The binder covers a largely hydrophobic patch on a MIP18 family-like domain-containing protein from Candidatus Bathyarchaeota, where helices and neighbouring loops present leucine, valine, methionine and proline side chains beside a rim of arginines and lysines. Every structure and binding effect described here is computed, and none has been measured.

Target sequence: MPAVPSELGELEKAVREAVGKLLDPETGLTFEEMGIIKDVKVQGRSVEVVYRPTSPFCPIALRLGLDIRRAVEAIEGVESVKVVCVEHMMADAINRVVNKERKGKR

Starting binder, a nanobody (VHH): QVQLVETGGGLVQPGGSLKLSCAASGSISSFEFLGWYRQAPGKQRELVATMIDDGRIFSEDSVKGRFTISRDNAKNTVYLQMNSLKPEDTAVYYCNAIRVGRRLDDYWGQGTQVTVSS

Predicted complex (target, then binder):
Amino acid sequence: MPAVPSELGELEKAVREAVGKLLDPETGLTFEEMGIIKDVKVQGRSVEVVYRPTSPFCPIALRLGLDIRRAVEAIEGVESVKVVCVEHMMADAINRVVNKERKGKR
Amino acid sequence: QVQLVETGGGLVQPGGSLKLSCAASGSISSFEFLGWYRQAPGKQRELVATMIDDGRIFSEDSVKGRFTISRDNAKNTVYLQMNSLKPEDTAVYYCNAIRVGRRLDDYWGQGTQVTVSS
């Protein structure tokens, strides 16, 4: 259902559930079990998710961010998504790539 | 499909040097990330060094000053020069190339073994 003012906490809850259920392909554990999701912020229909890979050297850190973006984009009522990787050697570069507009280069 | 093949690994004494090569079957100029990872026995694969399309280079702290990543676009090859090798550098080294287009192109080589032992 689309978010209304009294339901903004509902959108945040839906986002946290969706990204928390994602699986790390190397461990088979959920992002929630691994503590990857550090923060979710919702402003209207815009969502920001902050994540921390399991190590600063994680080889799938970009994949994790792309999976988060895809999961949040699929939630009804979400109009824009920003994903922020923290505590990784390449976090700045990952953030540039994971947040690219994907229309012509998806 | 791009294939990546690593060469240059081997057995070397502590303090020695090796140069790894990663030959790509196609152009590497379009990739956002080109890099090297390593996996020691019983550990997860971890980033060693990578170069990104804006010219920046990232390296693990333990290899800074000892390992140098470089590339030759004309030869479609990425290199890792490894100097002052330590037993802790023993691992399988993997080449990785990432391009985000219509889908994620995330290519890995099969790896080359580096063993640092006296």

Numbering runs sequentially along each chain and follows no antibody scheme. Edits always refer to the binder, and each round is compared with the best design so far.

## Round 1: F58V + R102Y

The binder's Phe58, in CDR2, rests on target Met89 and Met90, and its Arg102, in CDR3, lies against target Arg106. With valine and tyrosine in their places, the modelled interaction gets much stronger, and both edits are carried forward.

Val58 keeps the Met89 contact, while Tyr102 only grazes target Lys103. A smaller side chain may fit better beside the methionines, and dropping an arginine may ease repulsion from the target's basic tail. This round cannot separate the two effects.

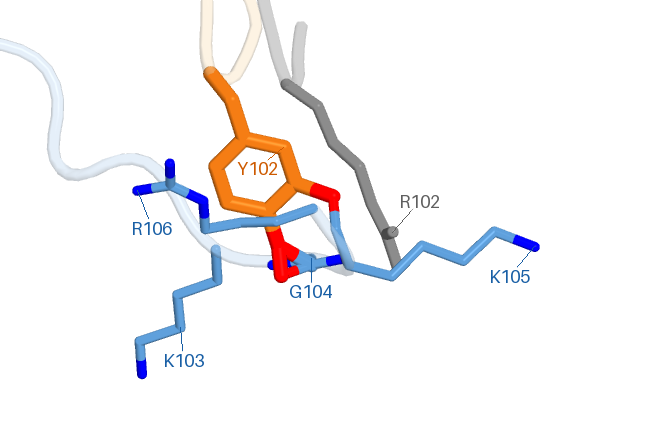
R102Y near target Lys103, Gly104, Lys105 and Arg106, with the old side chain gray, the new one orange and target residues blue. In every panel, a dashed line is a polar contact in that particular model; a bond that most other predictions lack is treated as absent in the text.

## Round 2: R56K

Arg56 in CDR2 sits close to target Arg96, a pairing of like charges. Swapping it for lysine weakens the modelled interaction, so arginine stays.

Lys56 finds no lasting partner, and the binder's Asp54 stops packing against Arg96. The positive charge is still there, so little electrostatic relief would be expected, but the contacts don't clearly explain the decline.

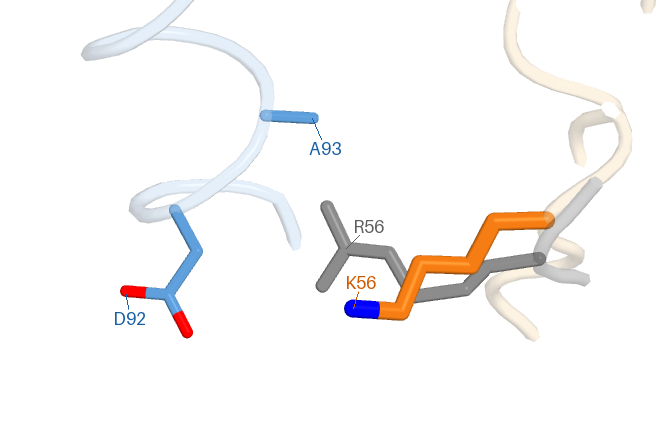
R56K with target Asp92 and Ala93.

## Round 3: G101I

Gly101 in CDR3 just brushes target Arg102. With isoleucine here the modelled interaction gets stronger, and the edit is kept.

Ile101 makes the same faint contact, so new packing doesn't account for the gain. One possibility is that replacing a flexible glycine steadies the loop.

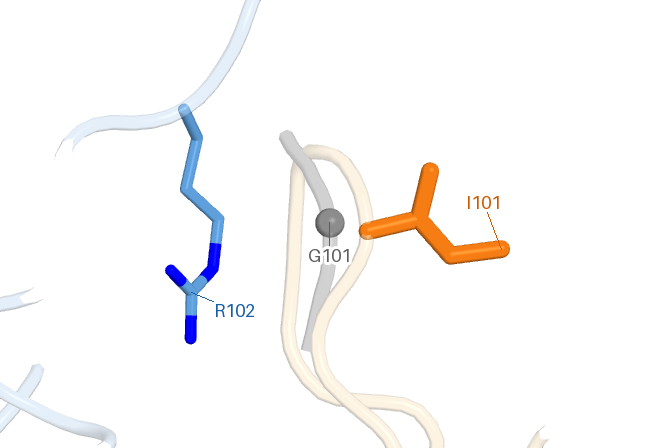
G101I beside target Arg102.

## Round 4: Y102D + L104I

In CDR3, Tyr102 now lies on target Gly104, and Leu104 sits against target Arg63 and Leu66. The pair of edits gives a weaker modelled interaction and is dropped.

Asp102 holds on to nothing, despite the basic residues nearby, and the hydrogen bond from the binder's Val100 backbone to target Arg102 disappears. Ile104 keeps leucine's partners and adds target Leu62. Either edit could be responsible, and a longer list of contacts evidently needn't mean a better fit.

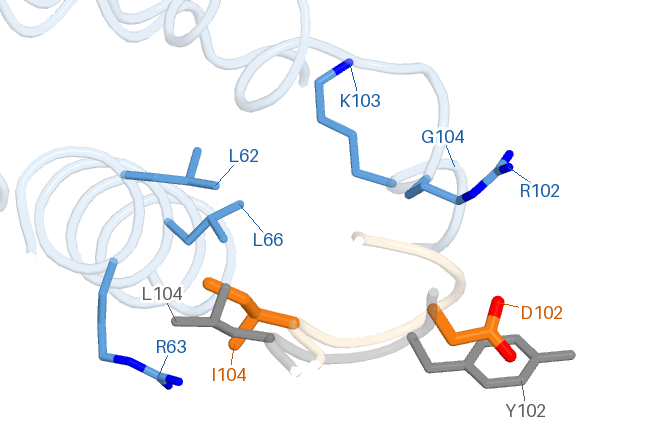
L104I and Y102D with target Leu62, Arg63, Leu66 and Arg102 to Gly104.

## Round 5: E32P + F33G + R56Y + I101L

In CDR1, Glu32 touches target Val97 and forms a salt bridge with Lys100, while Phe33 nestles among target Leu62, Met90, Ala93 and Val97. Arg56 is near target Arg96, and Ile101 skims target Arg102. After these edits the modelled interaction is far weaker, and none is retained.

The binder can no longer be placed reliably, so new contacts can't be read. Removing both a salt bridge and an aromatic ring from CDR1 is a plausible cause, though no edit is isolated.

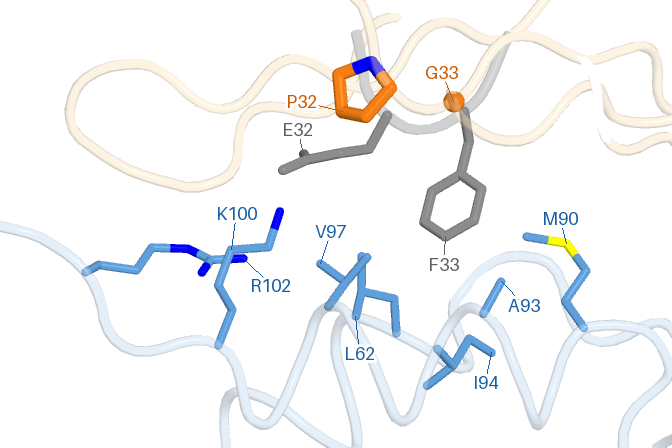
F33G and E32P laid onto the earlier design's pose, with target Leu62, Met90, Ala93, Val97 and Lys100.

## Round 6: F33Y + T50F

Phe33 occupies its hydrophobic pocket, and Thr50 in CDR2 touches one of the pocket's walls, target Met90. Enlarging both makes the modelled interaction much weaker, and the best design so far stands.

No dependable binding position emerges. Tyrosine would bring a hydroxyl into nonpolar surroundings, and a ring at position 50 could crowd Met90. Either or both may be the trouble.

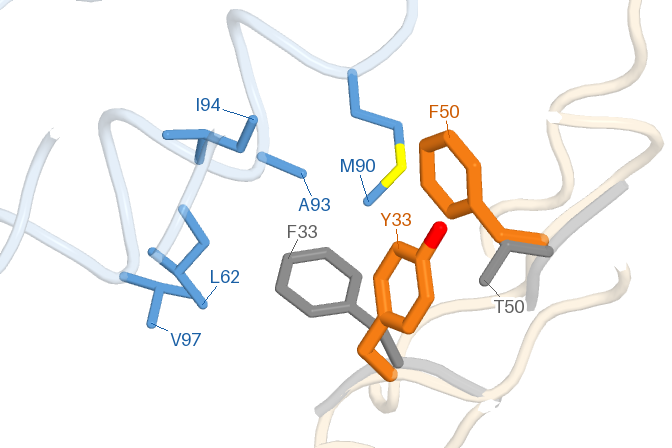
F33Y and T50F laid onto the earlier design's pose, with target Leu62, Met90, Ala93, Ile94 and Val97.

## Round 7: F33L

Here only Phe33 changes, trading the ring that touches target Leu62, Met90, Ala93 and Val97 for a leucine. The modelled interaction weakens sharply, so phenylalanine remains.

Leu33 reaches only Met90, and the binder's framework Leu47 loses its packing against target Phe57. A new salt bridge from binder Asp106 to target Arg63 doesn't compensate. Hydrophobicity alone seems insufficient: the pocket probably needs the ring's size and flat shape.

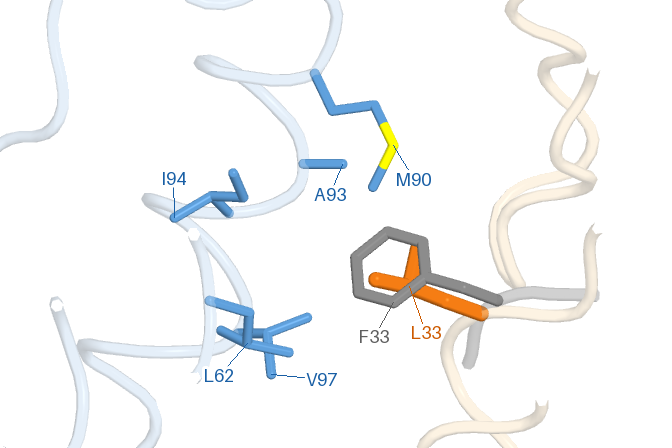
F33L among target Leu62, Met90, Ala93, Ile94 and Val97.

## Round 8: F33Y + D53S + R56Y + Y102G

Phe33 sits in its pocket, Asp53 in CDR2 forms a salt bridge with target Arg96, Arg56 lies near that same arginine, and Tyr102 rests on target Gly104. A much weaker modelled interaction follows, and the set is discarded.

The prediction gives no trustworthy arrangement of the two proteins. F33Y is shared with round 6, which makes it a suspect, but this variant also gives up a salt bridge and a CDR3 ring.

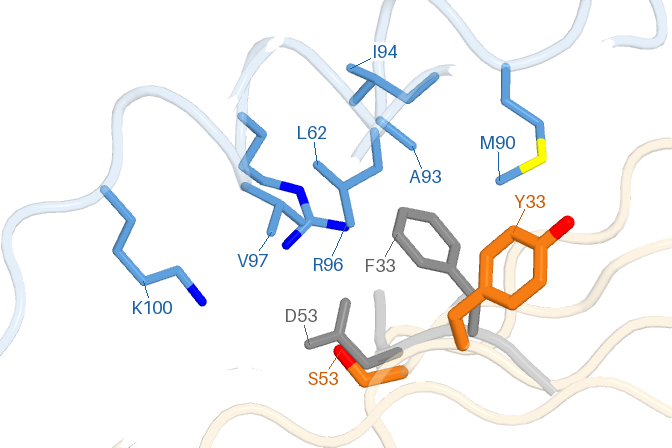
F33Y and D53S laid onto the earlier design's pose, with target Leu62, Met90, Ala93, Arg96 and Val97.

## Round 9: F33V

Valine, short and branched, replaces the Phe33 ring between target Leu62, Met90, Ala93 and Val97. The modelled interaction gets far weaker, and the edit is not kept.

Val33 touches only Leu62, and the whole binder shifts. In its framework, Tyr37 leaves target Pro59 as Leu47 moves onto it, Glu46 leaves target Phe57, and Leu47 loses its backbone hydrogen bond with Phe57. This suggests that the ring also helps seat the framework on the target.

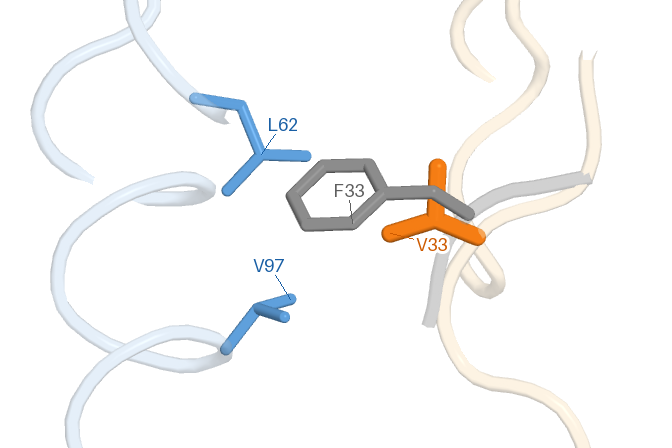
F33V with target Leu62 and Val97, the old binder laid onto the new pose.

## Round 10: F33I + Y102Q

The pocket residue Phe33 becomes isoleucine, and Tyr102, which lies on target Gly104, becomes glutamine. The result is a weaker modelled interaction, so neither edit goes forward.

Ile33 retains only target Met90, and Gln102 lightly brushes target Arg102, Lys103 and Lys105. An underfilled pocket is again a likely cause. The contacts don't say why the loss is milder than with leucine or valine alone.

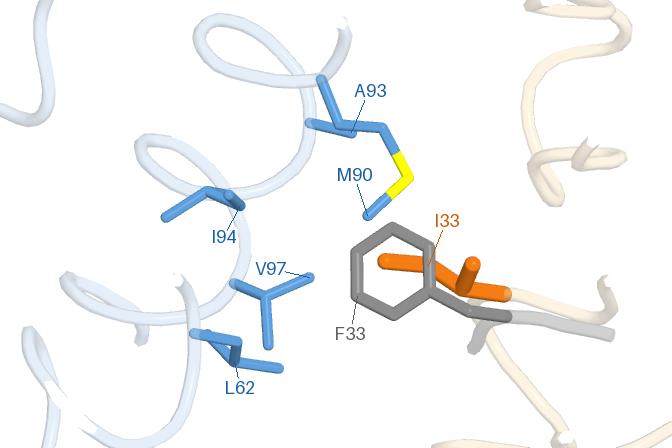
F33I with target Leu62, Met90, Ala93, Ile94 and Val97.

## Round 11: V58F

Val58, which touches target Met89, goes back to the starting phenylalanine. This makes the modelled interaction much weaker, and valine stays.

Phe58 regains target Met90, but the framework pays: Leu47 loses its backbone hydrogen bond with target Phe57, and Glu60 loses its contact with that residue. The larger ring may keep the framework from settling onto this loop. It also suggests that F58V contributed to the gain in round 1.

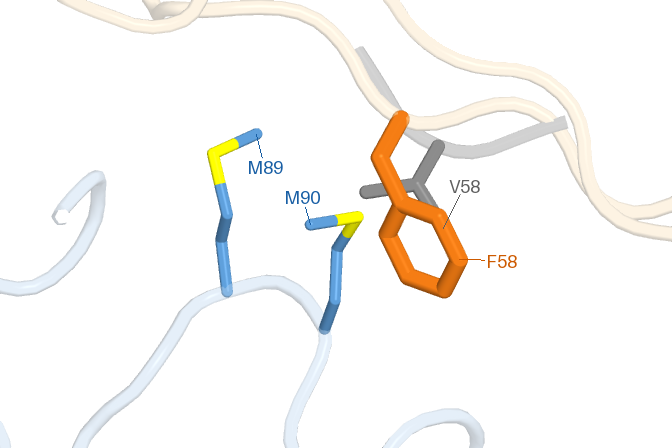
V58F against target Met89 and Met90.

## Round 12: I52L + D54W

In CDR2, Ile52 touches target Ala93, and Asp54 makes a salt bridge with target Arg96. Together the edits leave the modelled interaction far weaker, and both are set aside.

Leu52 still meets Ala93, but Trp54 has no persistent contact, and the salt bridge between binder Glu32 and target Lys100 goes too. Tryptophan's bulk, the lost negative charge or the changed branching at 52 could each disturb the fit.

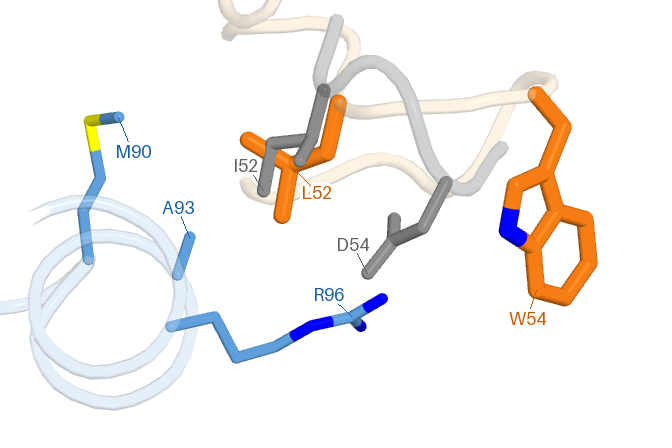
I52L and D54W near target Met90, Ala93 and Arg96.

## Round 13: E32D + I98T + R103G + L104F

Glu32 contacts target Val97 and Lys100. In CDR3, Ile98 grazes target Leu62, Arg103 has no regular partner, and Leu104 lies against target Arg63 and Leu66. The modelled interaction gets stronger, and all four edits join the best design so far.

Asp32 preserves glutamate's contacts, salt bridge included, and Thr98 still grazes Leu62. Phe104 spreads across Leu62, Arg63 and Leu66, while Gly103 skims target Arg102. Elsewhere, binder Asp53 gains a salt bridge with Lys100, and Ile101 packs and backbone hydrogen bonds with target Lys103. Val100 loses its hydrogen bond to target Arg102, so that bond appears dispensable.

Broader coverage by the ring and less positive charge near a basic surface are both reasonable explanations, but the credit belongs to the set.

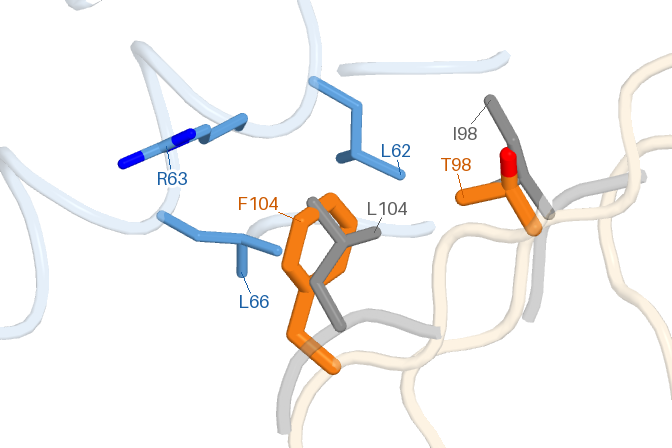
L104F and I98T with target Leu62, Arg63 and Leu66.

## Round 14: R56G + I101K

Arg56 still faces the like charge of target Arg96, and Ile101 lies along target Lys103, hydrogen bonded backbone to backbone. With glycine and lysine substituted, the modelled interaction strengthens, and both are adopted.

Gly56 makes no stable contact, and Lys101 only brushes Lys103. Binder Asp53 trades its Lys100 salt bridge for packing against target Val97. The contacts offer little explanation. Removing the positive charge beside Arg96, which R56K did not do, may help, but that edit isn't tested alone.

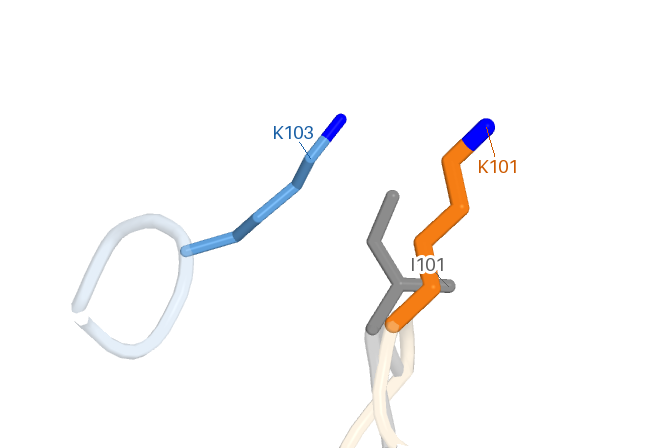
I101K beside target Lys103.

## Round 15: D54E

Asp54, salt-bridged to target Arg96, is lengthened to glutamate. The modelled interaction is essentially unchanged, and aspartate is retained.

Glu54 doesn't maintain the bridge, while neighbouring Asp53 shifts its packing from target Val97 to Arg96. This particular bridge seems expendable, perhaps because negative charge remains close to the arginine.

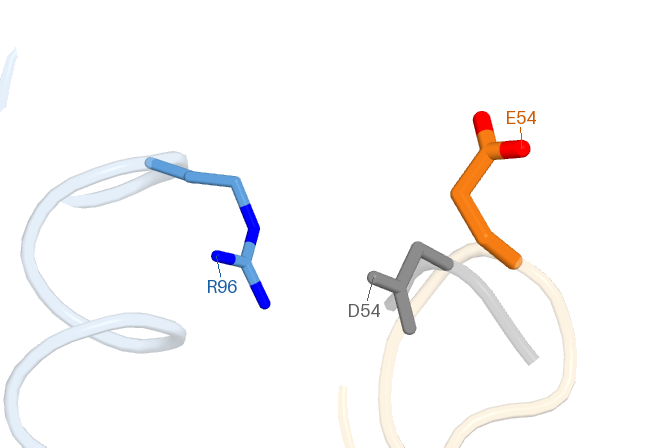
D54E near target Arg96.

## Round 16: V58L + V100L

Val58 touches target Met89, and Val100 in CDR3 sits between target Leu66 and Val97. Extending each to leucine gives a far weaker modelled interaction, so both valines stay.

The binder's placement becomes too uncertain to assign contacts. Crowding at 58 would agree with round 11, but position 100 could be just as tight.

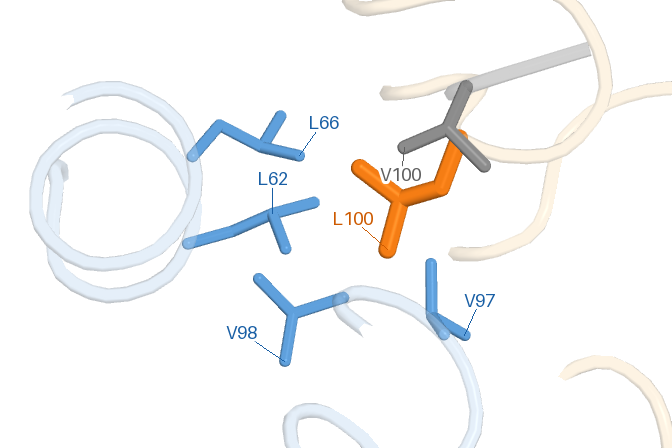
V100L laid onto the earlier design's pose, with target Leu62, Leu66, Val97 and Val98.

## Round 17: D32E + V58F + K101G + F104L

These edits each restore a starting residue. Beforehand, Asp32 contacts target Val97 and Lys100, Val58 touches Met89, Lys101 brushes Lys103, and Phe104 covers Leu62, Arg63 and Leu66. The modelled interaction gets much weaker, and the reversions are rejected.

Glu32 keeps the same partners, and Gly101 grazes target Arg102. Leu104 gives up Leu62, and Phe58 touches Met90 instead of Met89. In the framework, Leu47 no longer packs against target Phe57, and Glu60 leaves Met89. That disturbance resembles round 11 and points toward V58F, though the others may contribute.

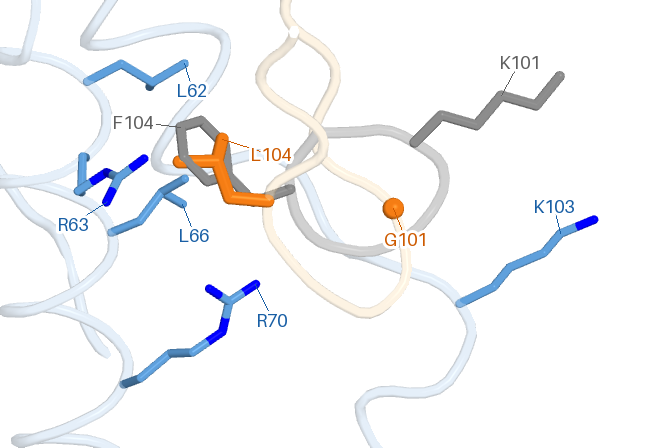
F104L and K101G with target Leu62, Arg63, Leu66, Arg70 and Lys103.

## Round 18: D32R

Asp32 touches target Val97 and forms a salt bridge with Lys100. Reversing its charge weakens the modelled interaction greatly, and aspartate is kept.

Arg32 still touches Val97, but the bridge is gone. Binder Phe33 also loses Val97, and Leu47 loses both its packing and its backbone hydrogen bond with target Phe57. Repulsion from Lys100 probably nudges CDR1, with effects reaching across the interface.

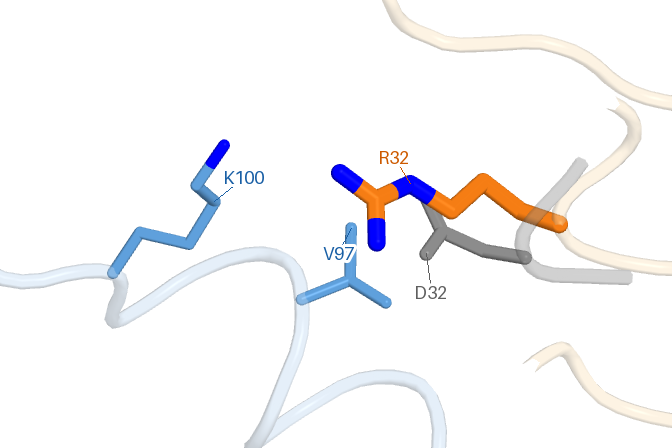
D32R with target Val97 and Lys100.

## The final design and what the target wants

The best design overall comes from round 14 and differs from the start by E32D + R56G + F58V + I98T + G101K + R102Y + R103G + L104F. Its predicted interaction is much stronger than the starting one, with a confidently modelled interface.

Final sequence: QVQLVETGGGLVQPGGSLKLSCAASGSISSFDFLGWYRQAPGKQRELVATMIDDGGIVSEDSVKGRFTISRDNAKNTVYLQMNSLKPEDTAVYYCNATRVKYGFDDYWGQGTQVTVSS

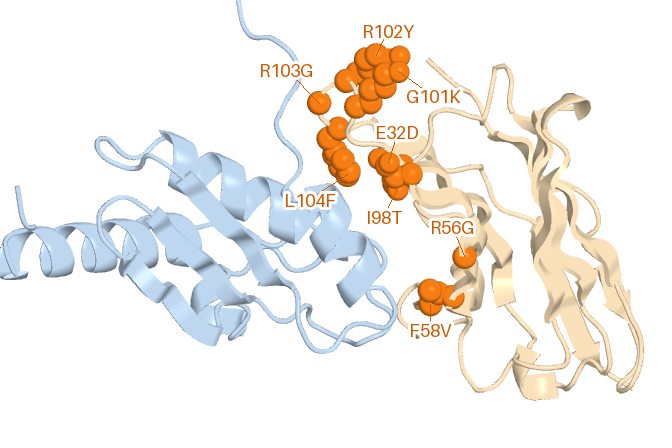
The whole final complex, with the target pale blue, the binder pale orange and side chains that differ from the start as orange spheres.

The predictions favor phenylalanine at binder position 33, filling the pocket formed by target Leu62, Met90, Ala93, Ile94 and Val97. Every variant that replaced it fared worse, including those with leucine or valine alone. Beside it, binder Val100 and Phe104 extend the hydrophobic cover to target Leu66, though neither was varied by itself.

At binder position 58 they favor a compact valine against target Met89. This seems to leave room for framework Glu46, Leu47 and Glu60 to meet target Phe57, with Leu47 forming a backbone hydrogen bond, while binder Tyr37 and Trp108 rest on target Pro59.

Along the basic rim they favor acidic side chains: aspartate or glutamate at 32 for target Lys100, and Asp53 with an acidic neighbour at 54 for target Arg96. Glycine at 56 suits the final design, and the light contacts of binder positions 101 to 103 support no firm rule. The clearest things to avoid are a smaller aliphatic residue at 33, a bulky ring at 58 and a positive charge at 32.